Researcher: The binder, an antibody Fv, covers a mostly helical surface of bacteriohemerythrin from Dechloromonas, where aromatic side chains lie among charged and polar ones. Numbering is sequential along each chain.

Target: MTEQVVVPLTGIEEIDQQHTQLVKCLDDLQDYIGSSYGFAAGFTALNTLMDYTRFHFAFEEQLLGQWNYPHLDNHIAEHKAIADDVAALWDGIEAGQEIDEKMVQTIRGWILDHIKAEDLQYANFLADSALP

Starting design: VH: DVQLQESGPSLVKPSQTLSLTCSVTGDSIEDKPWSWIRKFPGNRLEYMGYVFDARHTYYNPSLKSRISITRDTSKNQYYLDLNSVTTEDTATYYCANFNFDYWGQGTLVTVSA VL: DIVLTQSPATLSVTPGNSVSLSCRASQSVYIHLHWYQQKSHESPRLLIKAASTRLSGIPSRFSGSGSGTDFTLSINSVETEDFGMYFCQQVVSTPYTFGGGTKLEIK

Predicted starting complex, target first:
Amino acid sequence: MTEQVVVPLTGIEEIDQQHTQLVKCLDDLQDYIGSSYGFAAGFTALNTLMDYTRFHFAFEEQLLGQWNYPHLDNHIAEHKAIADDVAALWDGIEAGQEIDEKMVQTIRGWILDHIKAEDLQYANFLADSALP
Amino acid sequence: DVQLQESGPSLVKPSQTLSLTCSVTGDSIEDKPWSWIRKFPGNRLEYMGYVFDARHTYYNPSLKSRISITRDTSKNQYYLDLNSVTTEDTATYYCANFNFDYWGQGTLVTVSA
Amino acid sequence: DIVLTQSPATLSVTPGNSVSLSCRASQSVYIHLHWYQQKSHESPRLLIKAASTRLSGIPSRFSGSGSGTDFTLSINSVETEDFGMYFCQQVVSTPYTFGGGTKLEIK
């Protein structure tokens, strides 16, 4: 049974829009893997996902810094860990490994679990800041 | 230390395109957003938008499709293009980093027939 | 767009006295509000970020407070160098809108 991914809203319009787009990129990658549309479409979908992830992580780090988010260093470290893990997978792909269902689910897990965890931390920070 | 500097023409005719350059030193423009802001006569400030890269920009809906913000990482510069200008676009134009703690000196652009 | 309303539009003060400048948002911006000073022929200078965090190099006579929709910039014992325009800006939702400004002038 495929669970619908629920990404909590942070209340920050740009972040919530970017999270929605990340989920779309992940879904698009899933849809292209193993399709009759060819191997190149899968690589294009993966590259689009990686490019959007890079943008989202960079944007989020800047915005949270502007807000004085107290856990920013941990947030950056988690972004770096994901980026390093993805880079290692990409090196394997450039060396001739195929993009398969297992790899897509691994990448999906890293990104969605990070988003869900960070959204809870944001939501708590924003809620605390709005209350006296 | 981060420094931003605007450059471009000080006078533009109506219906033409206003084109400005922001030169950044002391930081790379790669991997973070960079902003344009303008100040009208009468002290009204307007956030115009940001560029992260060619695929990831924000443009204020008040400017609709007239605005384009682009970059050249090899020159460490980013650019503002505002099409079809009118006298209402007369303003001082500033570039600034995304955190707004570094601003250029500003450049006054007058739109006049 | 989130509208920021600053009051008063002009504030006349004798140096040495203290003042408060108001910024009110049309909806909650939490604490994500910046305060700027702009003197004639200069760029805006960020004084306070995130409602109350003073930037390095900003004199301690400047302080910010508030959350949600109501924010205050306070200047204790105004000095002659403090005269000029003051703006607030919300940084929670694009466009990152500015208030209309308060002019601080000598009485």

Modeller: The heavy chain covers the target's D51 to Q66, and the light chain reaches its E14, W67, N68 and L126. All structures and binding effects here are computational judgments, not measurements.

Researcher: Does heavy-chain K32E/P33L/N99A make a stronger or weaker binder?

Modeller: A stronger one, as predicted, and it becomes the baseline. Heavy-chain P33 rested against the target's Q62; leucine also reaches A58 and F59 and adds a backbone hydrogen bond to Q62. Covering that hydrophobic patch plausibly helps, though the mutations share the credit. Heavy-chain E32 and A99 only graze the target.

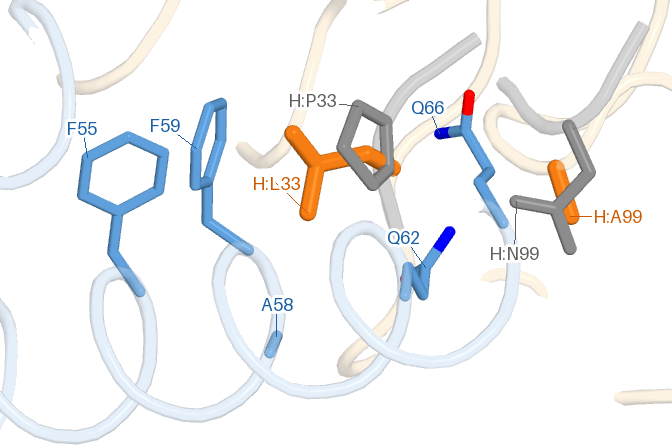
Heavy-chain P33L/N99A near target F59, Q62 and Q66, with old side chains gray, new ones orange and target residues blue. Each close-up shows one of several predicted models, with close polar atoms joined by dashes; the text goes by what most predictions agree on, which may be fewer bonds.

Researcher: Does heavy-chain E32R with light-chain A50L/V91L improve complementarity?

Modeller: No, predicted binding worsens, so the baseline stays. Heavy-chain R32 settles against the target's Q62, but light-chain L91 loses valine's backbone hydrogen bond to target W67. It, heavy-chain F100 and light-chain H34 all loosen from target Q66. The larger leucines may crowd this region.

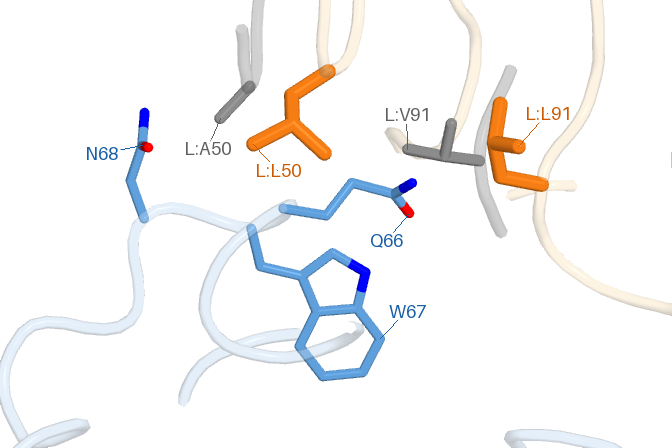
Light-chain A50L/V91L beside target Q66, W67 and N68.

Researcher: Would heavy-chain D31M/L33E impair recognition?

Modeller: Yes, severely in the prediction, and no reliable pose emerges. Heavy-chain D31 only brushed the target, whereas L33 covered target A58 and F59. Burying a charge there could be costly, but that is inference.

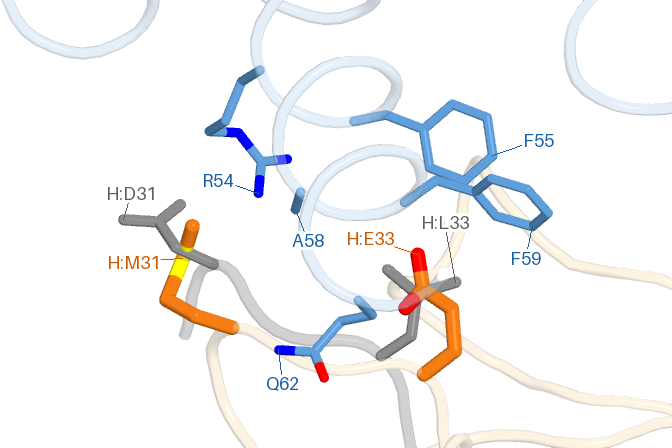
Heavy-chain D31M/L33E with target R54, A58, F59 and Q62.

Researcher: How does binding shift with heavy-chain L33H and light-chain H32W?

Modeller: Sharply downward, by prediction, with the binder's placement uncertain. Histidine brings polarity to leucine's spot by target F59, while tryptophan adds bulk where light-chain H32 met target W67 and L126. Either could be responsible.

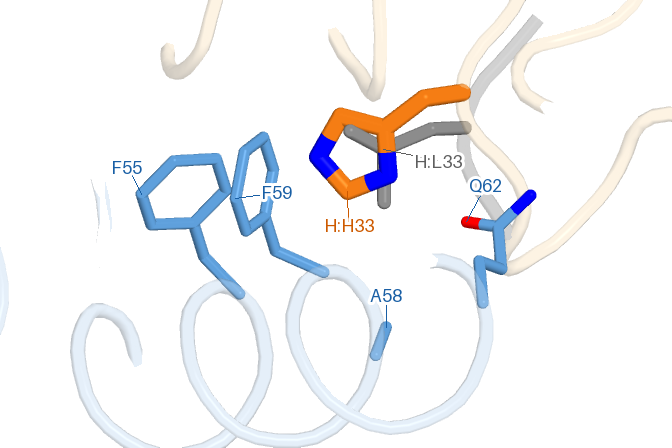
Heavy-chain L33H near target A58, F59 and Q62.

Researcher: Is heavy-chain F52D/R55Y/H56V stronger or weaker than the baseline?

Modeller: Predicted to be far weaker, with no trustworthy pose. It removes the heavy-chain rings lying against target F55, along with heavy-chain R55's salt bridge to target D51. Losing both packing and charge pairing probably explains it.

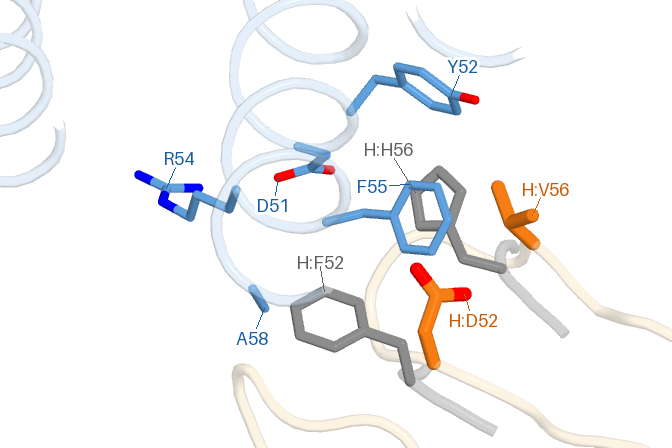
Heavy-chain F52D/H56V with target D51, Y52, R54 and F55.

Researcher: Does heavy-chain E32F/L33V/F98L improve the fit?

Modeller: No, predicted binding is about unchanged, and the baseline stands. Heavy-chain V33 and L98 still cover target F59 and Q62 but no longer reach A58 and L63, respectively. Heavy-chain F32 adds packing against Q62, perhaps compensating. Smaller hydrophobic residues seem tolerable in this combination.

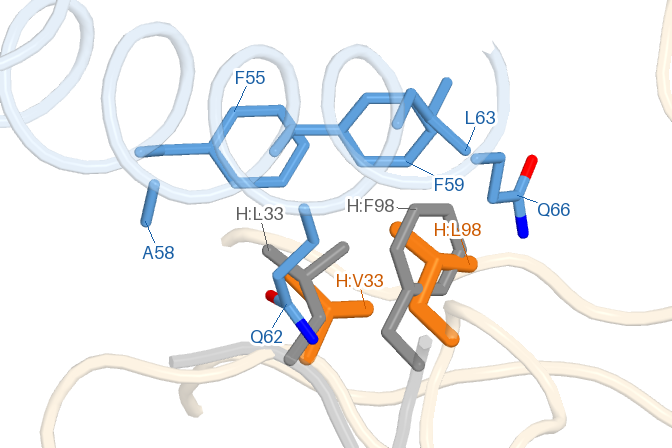
Heavy-chain L33V/F98L near target F59, Q62 and L63.

Researcher: Would heavy-chain F52M with light-chain I31V hurt recognition?

Modeller: Yes, it is predicted to suffer. Both keep their target partners: R54, F55 and A58 for methionine, S129 for valine. Hydrogen bonds come and go elsewhere, so the contacts give no clear explanation. A flat ring may fit better than a flexible methionine.

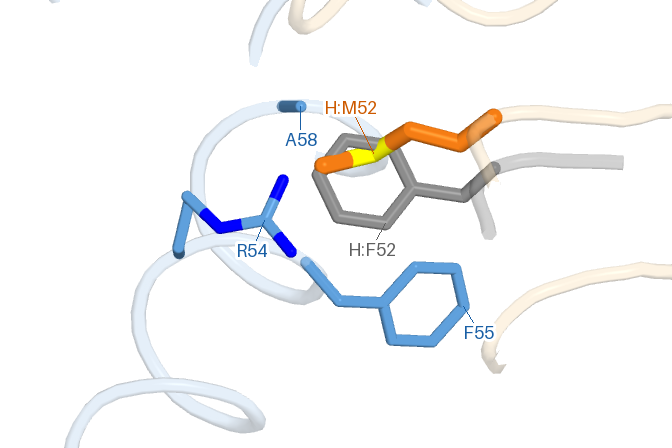
Heavy-chain F52M against target R54, F55 and A58.

Researcher: Which way does light-chain V29K/H32I move binding?

Modeller: Upward in the prediction, making this the baseline. Light-chain position 29 has no persistent contact before or after. Isoleucine takes over histidine's packing against target W67 and L126, plausibly suiting those nonpolar side chains. Light-chain H34 gains a hydrogen bond to target Q66, while light-chain I31 leaves target S129.

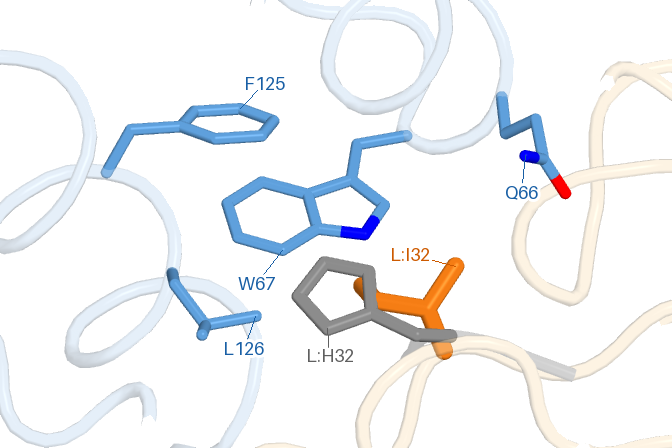
Light-chain H32I beside target Q66, W67 and L126.

Researcher: Does heavy-chain Y50D/F52L bind more strongly or more weakly?

Modeller: Far more weakly, according to the prediction. Heavy-chain Y50 hydrogen-bonded to target E14 and covered F55 and F59; aspartate holds none of these, and its charge may repel E14. Heavy-chain L52 keeps target F55 but loses R54 and A58.

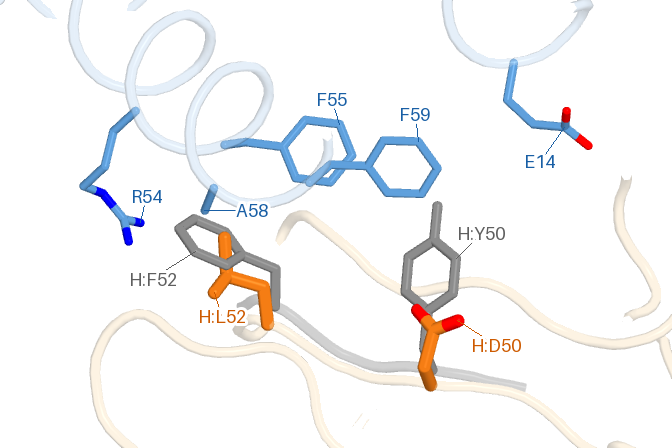
Heavy-chain Y50D/F52L with target E14, R54, F55 and F59.

Researcher: Does heavy-chain H56N/A99N with light-chain I32H improve complementarity?

Modeller: No, computed binding is about level, so the baseline remains. Heavy-chain N56 keeps target Y52 and F55 but leaves D51, and heavy-chain N99 adds hydrogen bonds to target Q62. Light-chain H32 touches the same residues as isoleucine. Gains and losses may cancel, or isoleucine may matter little.

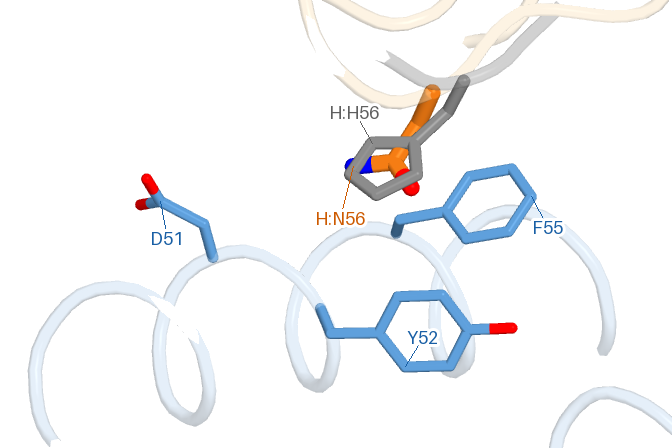
Heavy-chain H56N near target D51, Y52 and F55.

Researcher: Would heavy-chain D53N/H56N with light-chain Y30G impair recognition?

Modeller: No, predicted recognition improves, and this becomes the baseline. Heavy-chain D53 had no lasting contact; asparagine hydrogen-bonds to target D51, plausibly because the like charge is gone. Heavy-chain N56 again lies against target Y52 and F55. Light-chain G30 gives up tyrosine's packing on target L126, which light-chain V92 now meets. No mutation's share is isolated.

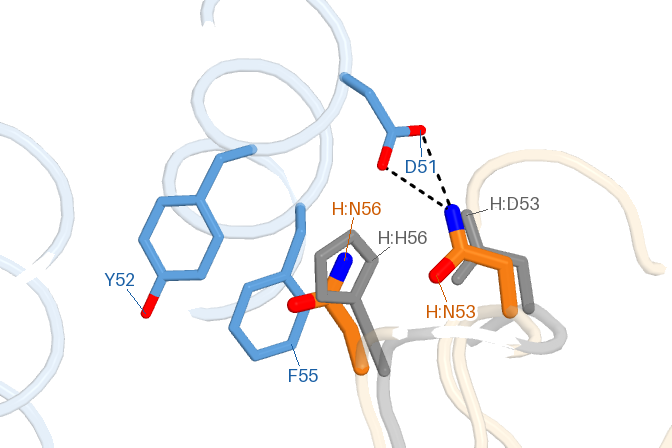
Heavy-chain D53N/H56N beside target D51, Y52 and F55.

Researcher: How does binding respond to heavy-chain N56L/F100S with light-chain H34S?

Modeller: It is predicted to fall. Heavy-chain L56 keeps asparagine's partners, but both serines lose contact with the target. They seem too short to replace the rings that packed against target Q66, or histidine's hydrogen bond to it.

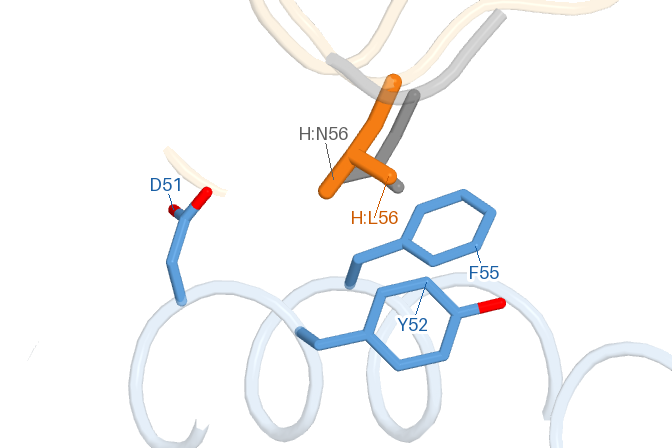
Heavy-chain N56L near target D51, Y52 and F55.

Researcher: Is heavy-chain Y50W with light-chain G30F/A50I stronger or weaker?

Modeller: Much weaker, as modelled. Tryptophan still covers target F55 and F59 but loses tyrosine's hydrogen bond to E14. Light-chain F30 reaches target L126 while light-chain I32 and V92 leave it. Light-chain I50 keeps alanine's partners, but light-chain T53 loses its hydrogen bond to target N68. Added bulk may displace these neighbours.

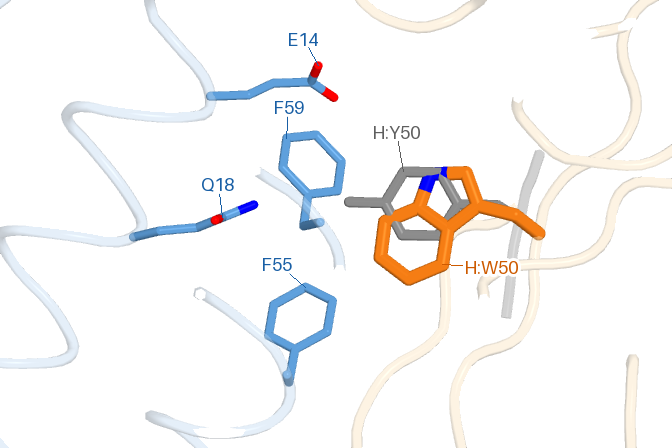
Heavy-chain Y50W with target E14, F55 and F59.

Researcher: Does heavy-chain N56F/F100Y with light-chain V92T improve the fit?

Modeller: No, predicted binding worsens. Heavy-chain F56 additionally touches target D51, and Y100 stays on target Q66, but light-chain T92 abandons target L126. Heavy-chain D31's salt bridge to target R54 and heavy-chain F98's contact with target L63 also vanish, suggesting that the binder sits less snugly.

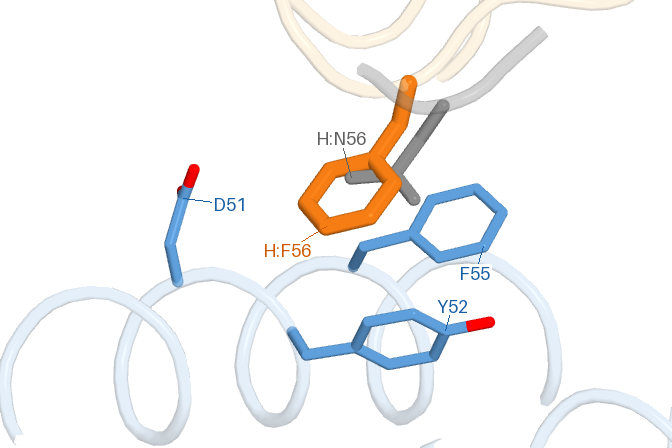
Heavy-chain N56F beside target D51, Y52 and F55.

Researcher: Which design is best overall?

Modeller: The one carrying heavy-chain K32E/P33L/D53N/H56N/N99A and light-chain V29K/Y30G/H32I. It is predicted to bind far better than the start, with a confidently modelled interface.

Its sequence: VH: DVQLQESGPSLVKPSQTLSLTCSVTGDSIEDELWSWIRKFPGNRLEYMGYVFNARNTYYNPSLKSRISITRDTSKNQYYLDLNSVTTEDTATYYCANFAFDYWGQGTLVTVSA VL: DIVLTQSPATLSVTPGNSVSLSCRASQSKGIILHWYQQKSHESPRLLIKAASTRLSGIPSRFSGSGSGTDFTLSINSVETEDFGMYFCQQVVSTPYTFGGGTKLEIK

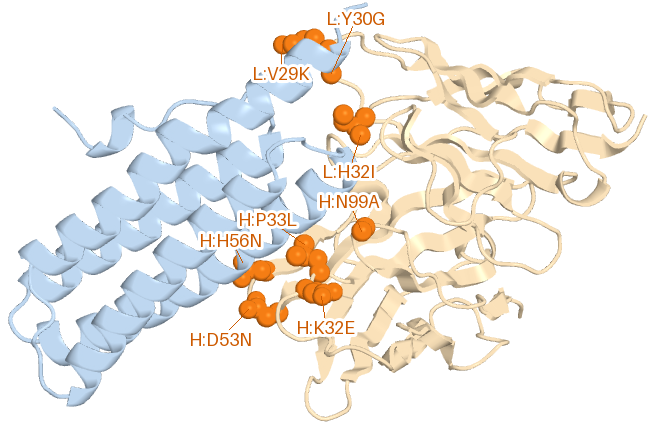
The final complex, target pale blue and binder pale orange, with side chains that differ from the start as orange spheres.

Researcher: What does this target want from a binder?

Modeller: The predictions favor hydrophobic cover over target F55, A58 and F59: leucine or perhaps valine at heavy-chain 33, and phenylalanine at heavy-chain 52, supported by F98. Heavy-chain 50 is best as tyrosine, which both packs and hydrogen-bonds to target E14. Around that core, they favor heavy-chain D31 against target R54, and heavy-chain R55 with neutral N53 against target D51. Heavy-chain F100 and light-chain H34 and V91 enclose target Q66, while light-chain I32 and V92 cover target L126.

They disfavor charged or polar residues at heavy-chain 33, replacing heavy-chain Y50 or F52, hydrophobic residues at heavy-chain 56, enlarging light-chain A50, and shrinking the rings around target Q66. Each was tested alongside other mutations, so these preferences remain inferences.